Lecture notes: a minibinder on a hotdog domain, one mutant at a time

The target is a hotdog domain-containing protein from Nocardiaceae, possibly one domain of a longer chain. The binder is a minibinder of 68 residues. Every structure and every binding outcome in these notes is computed; none is measured.

Target sequence: MCSGDNGRRDLESAADGLRRLTDLLLRVTDDDGGPTAVADELDTIARMLDEQTDDETSGVRDPVSGKGNAIAPPIDMDIDDSGNVSATGLLGLPYQGPKTLVHGGMSALLLSHVLGAAGTVAGEHAVVQELSVRYHRPTPLFTPLEISASLTDPAGDHARGSIEVDGVTTVSAEARLALPPQQ
Starting binder sequence: MSDDDPTITAEIEIEVEERDDGTYDVTVHIRPTSTNASPRAVDGFLQFLALFVSDEPSELFVSLNGFR

The starting design sits on the target in two parts. Its second strand, roughly residues 25 to 32, lines up beside a target strand, with backbone hydrogen bonds from binder Val26, Val28 and Ile30 to target Tyr135, Val133 and Leu131. Binder Glu17 and Asp25 both form salt bridges with target Arg134. The binder's first helix, from about Pro39 to Val62, lies across target residues that include Gln129, Leu109, His103 and Pro98. Each mutant below is built on the running best and compared with it.

1. The first mutant carries two substitutions in the helix, Leu51→Tyr and Glu59→Arg. Leu51 packs against target Gly105 and Leu109; Glu59 rests on target Pro98. What happens to predicted binding with Leu51→Tyr and Glu59→Arg together is that it goes up, and the pair enters the running best. Tyr51 keeps the old contacts and adds target His103 and Met106, while Arg59 reaches Gly97 as well as Pro98. The larger aromatic surface of tyrosine probably helps, but the two changes are not tested apart, so neither can claim the gain.

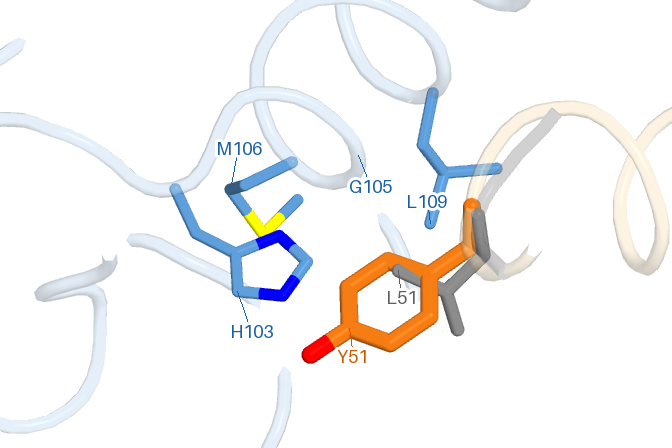
Leu51→Tyr with the target's His103, Gly105, Met106 and Leu109; the old side chain is gray, the new one orange and the target's residues blue. Dashes in these pictures mark polar contacts in a single prediction; the description keeps to bonds found in a majority of the models.

2. Next comes Val62→Leu, near the end of the helix. Val62 makes only marginal contact with target Pro98 and Leu101. Once the Val62→Leu variant is considered, binding of the binder to the target is expected to increase relative to the running best, so leucine is carried forward. Leu62 packs on Pro98, Leu101 and Pro138 of the target. The likely reason is size: a longer nonpolar side chain covers more of a nonpolar patch.

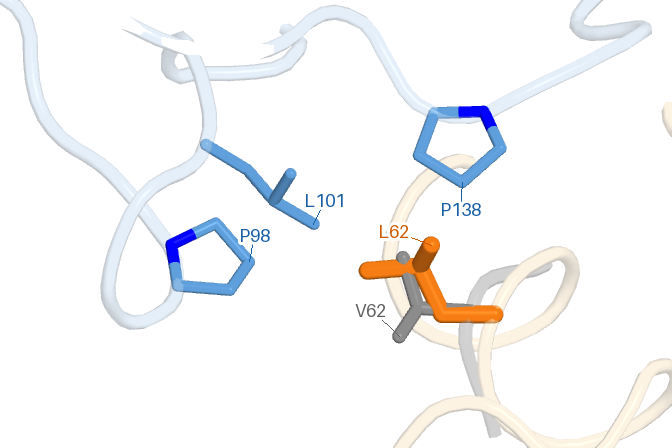
Val62→Leu with the target's Pro98, Leu101 and Pro138.

3. Arg31→Asn is a substitution in the second strand, where Arg31 lies near target Glu130 with very little direct contact. What Arg31→Asn produces, where the target is concerned, is weaker predicted binding, and the running best stands. Asn31 touches Glu130 just as lightly. A plausible cause is the lost positive charge, which can favor a nearby acid even without close packing. Binder Asp25 also loses its contacts with target His136.

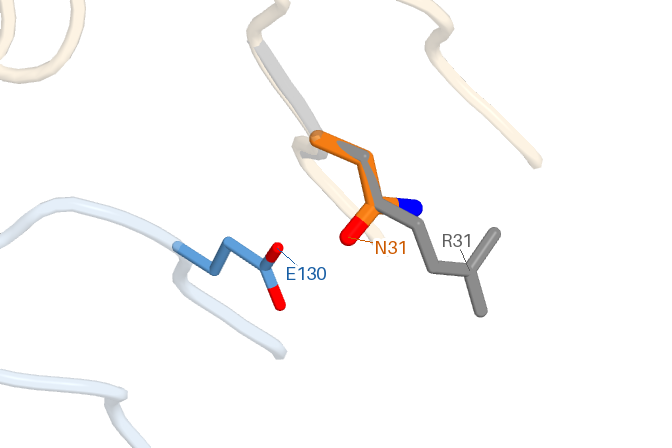
Arg31→Asn with the target's Glu130.

4. Asp43→Glu lengthens an acidic side chain on the helix. Asp43 packs on target Val127 and Val128 and hydrogen-bonds to the backbone of Val128. Note on Asp43→Glu: predicted binding stays put, and the running best is kept. Glu43 makes the same contacts, as might be expected when charge is preserved and only length changes.

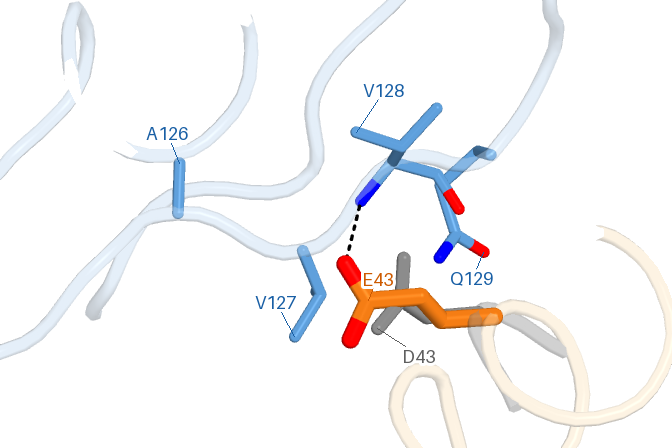
Asp43→Glu with the target's Ala126, Val127, Val128 and Gln129.

5. Val28→Thr falls in the middle of the second strand, where the backbone of Val28 pairs with that of target Val133. Once Val28→Thr is in the sequence, affinity is predicted to be lower, and valine stays in the running best. Thr28 keeps the backbone pairing, and binder Ser54 and Asp55 even gain hydrogen bonds to target Tyr135 and Gly104. The contacts therefore don't explain the drop; swapping a nonpolar side chain for a polar one may be the cost.

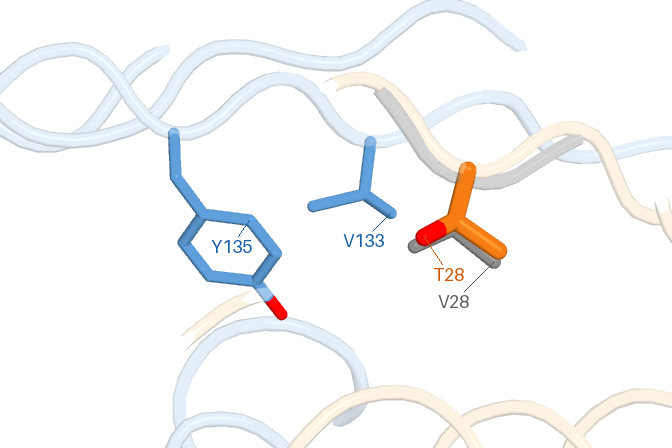
Val28→Thr with the target's Val133 and Tyr135.

6. Pro39→Arg changes the start of the helix, where the backbone of Pro39 hydrogen-bonds to target Gln129. Entry for the Pro39→Arg variant of this binder. Predicted verdict: severely impaired binder. The running best is unchanged. The model finds no placement it can trust, so there are no new contacts to read. A long, charged side chain is probably hard to fit where a compact proline sat.

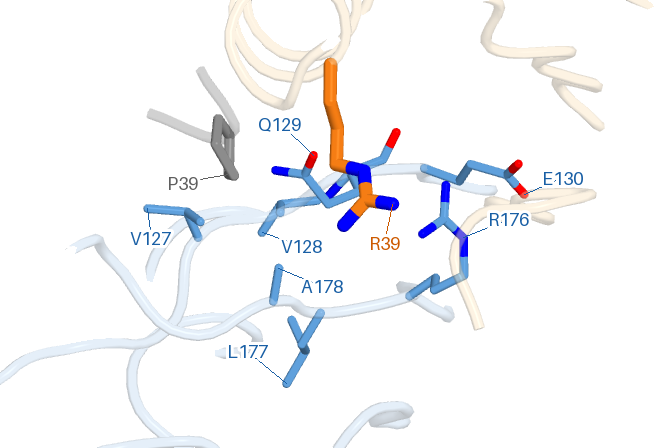
Pro39→Arg, laid onto the earlier design's pose, with the target's Val127, Val128, Gln129, Glu130, Arg176, Leu177 and Ala178.

7. Asp55→Pro is a substitution inside the helix; Asp55 packs on target His103. What happens to predicted binding with Asp55→Pro is that it goes down, and by a large margin. The running best keeps its aspartate. Again the model offers no reliable pose. Proline is a poor fit within a helix, so the likely damage is to the binder's own shape.

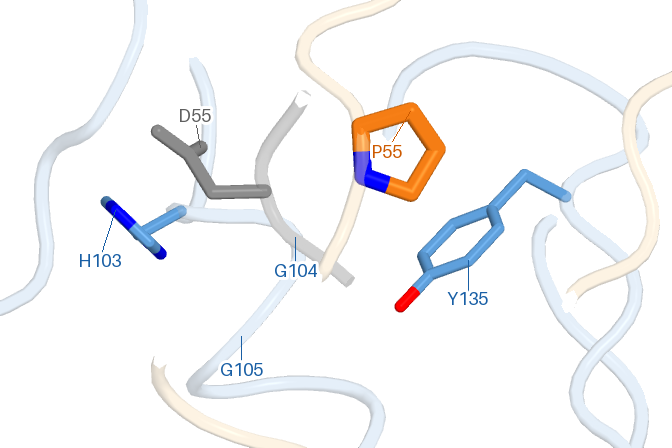
Asp55→Pro with the target's His103, Gly104, Gly105 and Tyr135.

8. Thr27→Asp puts an acid on the second strand, where Thr27 packs on target Arg134. Once the Thr27→Asp variant is considered, binding of the binder to the target is expected to decrease relative to the running best, which stays as it is. Yet Asp27 does form a salt bridge with Arg134. Binder Glu17 and Asp25 already serve that arginine, so a third acid may add more repulsion among the binder's own charges than attraction to the target.

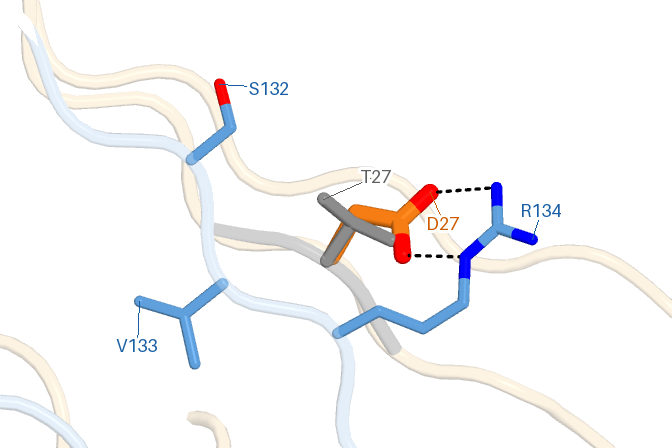
Thr27→Asp with the target's Ser132, Val133 and Arg134.

9. This mutant pairs Pro32→Asp with Val42→Leu. Pro32, at the end of the second strand, packs on target Glu130; Val42, on the helix, packs on target Gln129. What Pro32→Asp and Val42→Leu produce, where the target is concerned, is far weaker predicted binding, and neither is kept. No dependable pose emerges. An aspartate facing Glu130 would set like charges together, but the two substitutions are never separated, so the blame can't be assigned.

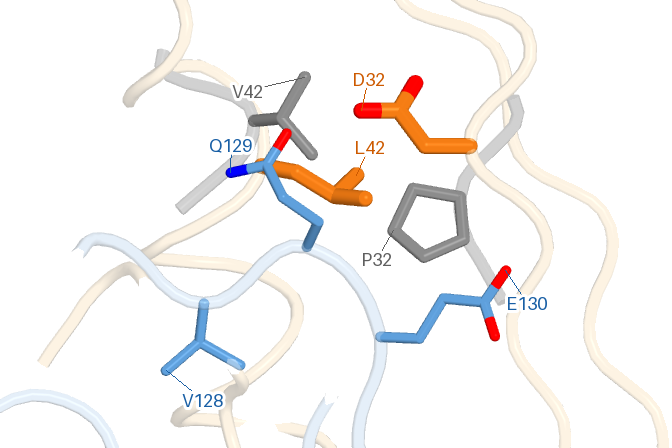
Pro32→Asp and Val42→Leu, laid onto the earlier design's pose, with the target's Val128, Gln129 and Glu130.

10. Asp25→Ser removes an acid from the second strand. Asp25 has a salt bridge with target Arg134 and a hydrogen bond to target His136. Note on Asp25→Ser: predicted binding stays put, and aspartate remains in the running best. Ser25 loses His136 but still packs on Arg134 and hydrogen-bonds to it. Polarity here may be enough, with binder Glu17 available to supply charge.

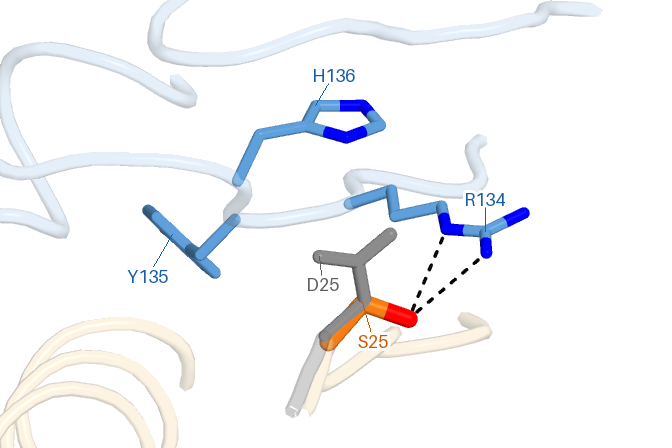
Asp25→Ser with the target's Arg134, Tyr135 and His136.

11. Arg31→Ile returns to the strand position that lightly touches target Glu130. Once Arg31→Ile is in the sequence, affinity is predicted to be lower, and arginine is retained. Ile31 actually packs more closely on Glu130 than Arg31 does. More contact is not better contact: a nonpolar side chain offers an acid nothing in return, which fits the asparagine result at this position.

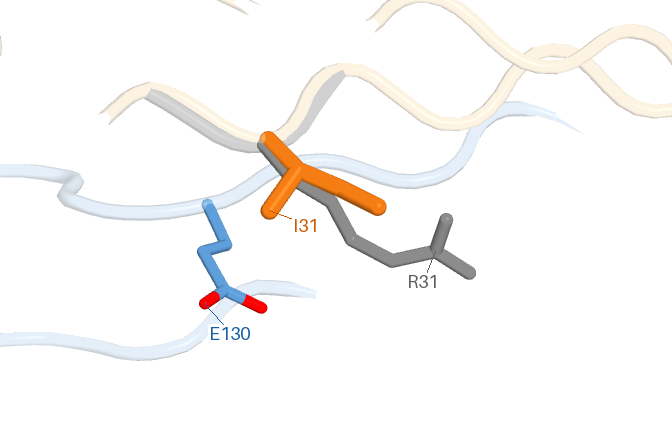
Arg31→Ile with the target's Glu130.

12. Leu62→Ile revisits the end of the helix, where Leu62 packs on target Pro98, Leu101 and Pro138. Entry for the Leu62→Ile variant of this binder. Predicted verdict: impaired binder. Leucine stays. Ile62 keeps Leu101 and Pro138 but gives up Pro98. The two side chains are equally nonpolar, so shape is the likely difference: isoleucine branches closer to the backbone, as valine does.

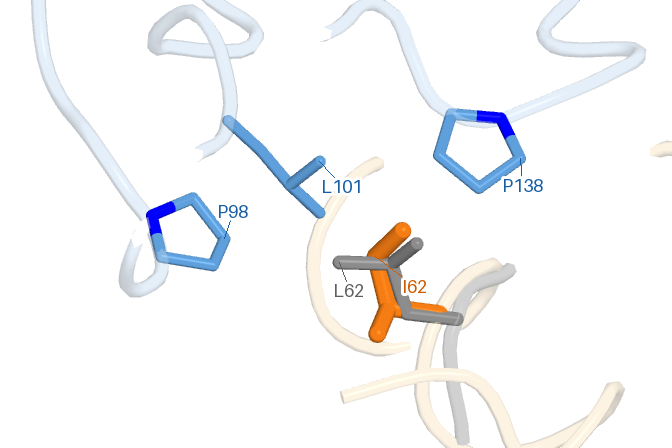
Leu62→Ile with the target's Pro98, Leu101 and Pro138.

13. Arg19→Tyr is on the first strand, where Arg19 sits close to target Arg137, like charge near like. What happens to predicted binding with Arg19→Tyr is that it stays put, so the running best is not replaced. Tyr19 removes the clash of charges and hydrogen-bonds to target Arg134. That looks like a gain on paper, and the contacts don't show why it brings none; Arg134 may simply be well served already.

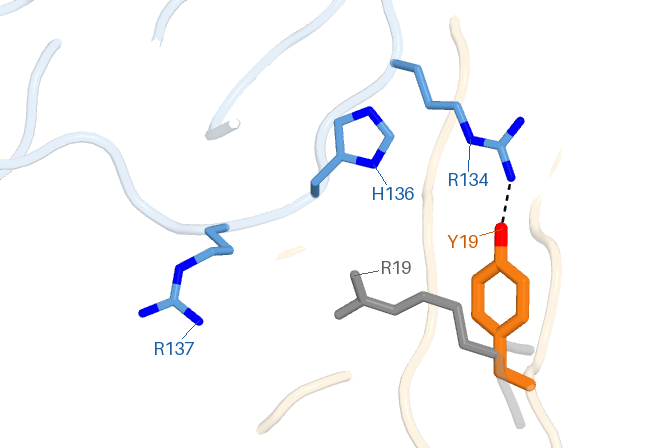
Arg19→Tyr with the target's Arg134, His136 and Arg137.

14. Phe61→Met trades an aromatic ring for a flexible chain near the helix end. Phe61 packs on target Tyr135, His136, Arg137 and Pro138. Once the Phe61→Met variant is considered, binding of the binder to the target is expected to increase relative to the running best, and methionine is carried forward. Met61 gives up Pro138 and holds the other three. Nearby, binder Ser54 now packs on Tyr135, and Asp55 hydrogen-bonds to the backbone of target Gly104. A slimmer, more flexible side chain may let the helix settle better.

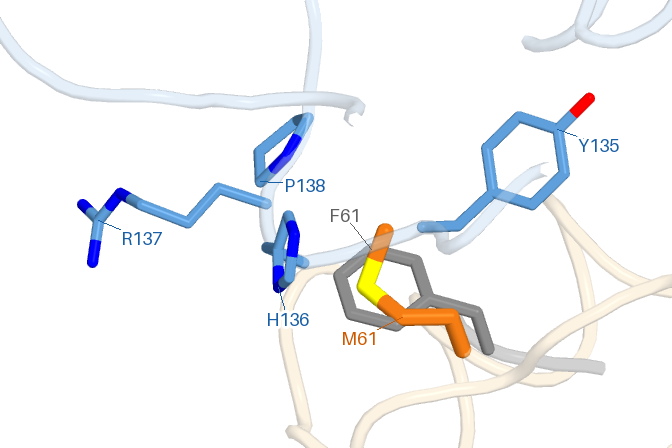
Phe61→Met with the target's Tyr135, His136, Arg137 and Pro138.

15. Arg31→Lys and Pro39→Arg come together here. Arg31 lies beside target Glu130, and the backbone of Pro39 hydrogen-bonds to target Gln129. What Arg31→Lys and Pro39→Arg produce, where the target is concerned, is far weaker predicted binding, and both are dropped. The model gives no trustworthy pose. Pro39→Arg alone causes a similarly large loss earlier, so it may account for this one, and lysine at 31 remains unjudged.

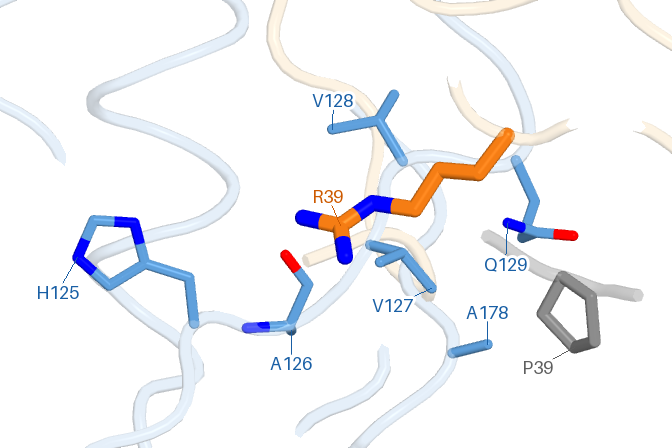
Pro39→Arg, laid onto the earlier design's pose, with the target's His125, Ala126, Val127, Val128, Gln129 and Ala178.

16. Asp43→Gln and Gln47→Asp shift an acid along the helix. Asp43 packs on target Val127 and Val128 and hydrogen-bonds to the backbone of Val128; Gln47 packs on target Leu109. Note on Asp43→Gln with Gln47→Asp: predicted binding stays put, and the running best is unaltered. Gln43 keeps the hydrogen bond but no longer packs on Val128, while Asp47 gains a hydrogen bond to target Ser112. Loss and gain may cancel, though the pair is not split.

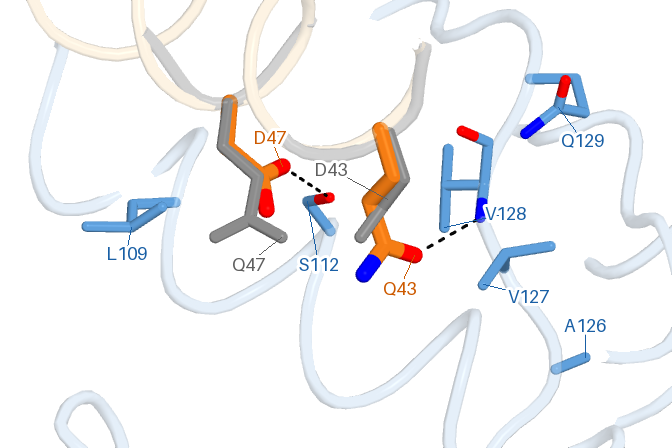
Asp43→Gln and Gln47→Asp with the target's Leu109, Ser112, Ala126, Val127, Val128 and Gln129.

17. Ser54→Val affects the helix where Ser54 packs on target Tyr135. Once Ser54→Val is in the sequence, affinity is predicted to be lower, and serine stays. Val54 still packs on Tyr135, but neighboring binder Asp55 loses its packing on target Gly104. The bulkier valine may crowd a tight spot.

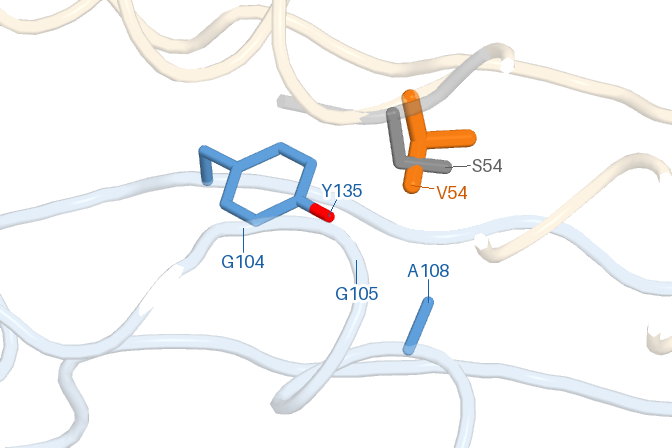
Ser54→Val with the target's Gly104, Gly105, Ala108 and Tyr135.

18. Pro39→Arg is tried once more, now with Met61 in the background. The backbone of Pro39 still hydrogen-bonds to target Gln129. Entry for the Pro39→Arg variant of this binder. Predicted verdict: severely impaired binder. Proline is kept. As before, no believable pose appears, and the same inference holds: the long, charged side chain probably doesn't fit.

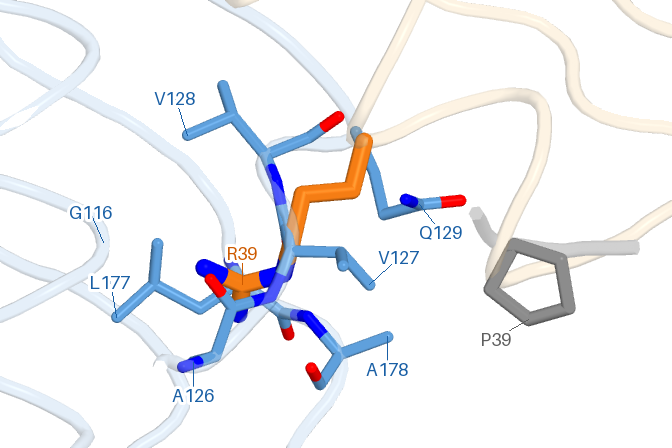
Pro39→Arg, laid onto the earlier design's pose, with the target's Gly116, Ala126, Val127, Val128, Gln129, Leu177 and Ala178.

The overall best is therefore the mutant from paragraph 14, the starting design plus Leu51→Tyr, Glu59→Arg, Val62→Leu and Phe61→Met. It is predicted to bind far better than the start, with a confidently modelled interface.

Final binder sequence: MSDDDPTITAEIEIEVEERDDGTYDVTVHIRPTSTNASPRAVDGFLQFLAYFVSDEPSRLMLSLNGFR

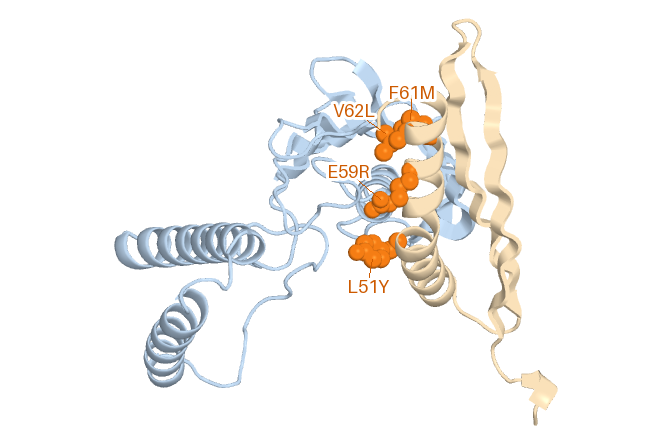
The whole final complex, with the target in pale blue, the binder in pale orange and the side chains that differ from the start as orange spheres.

What this target wants from a binder, as far as the predictions go, is a strand and a helix working together. On the strand, they favor a nonpolar valine at 28 and arginine at 31, near target Glu130, where neither asparagine nor isoleucine replaces it. Around target Arg134 they favor polar or acidic partners, but only in moderation: serine does as well as aspartate at 25, and an extra acid at 27 hurts.

On the helix, they favor leucine at 62, long enough to cover Pro98, Leu101 and Pro138, and flexible methionine over phenylalanine at 61. Tyrosine at 51 and arginine at 59 are favored as a pair, their separate shares unknown. Small serine suits 54. Position 43 tolerates glutamate, and glutamine too when 47 becomes aspartate.

The predictions warn most strongly against arginine at 39 and proline at 55. They also disfavor aspartate at 32 combined with leucine at 42, without saying which is at fault. The broader lesson is that an added contact, even a salt bridge, is no guarantee of a better predicted binder.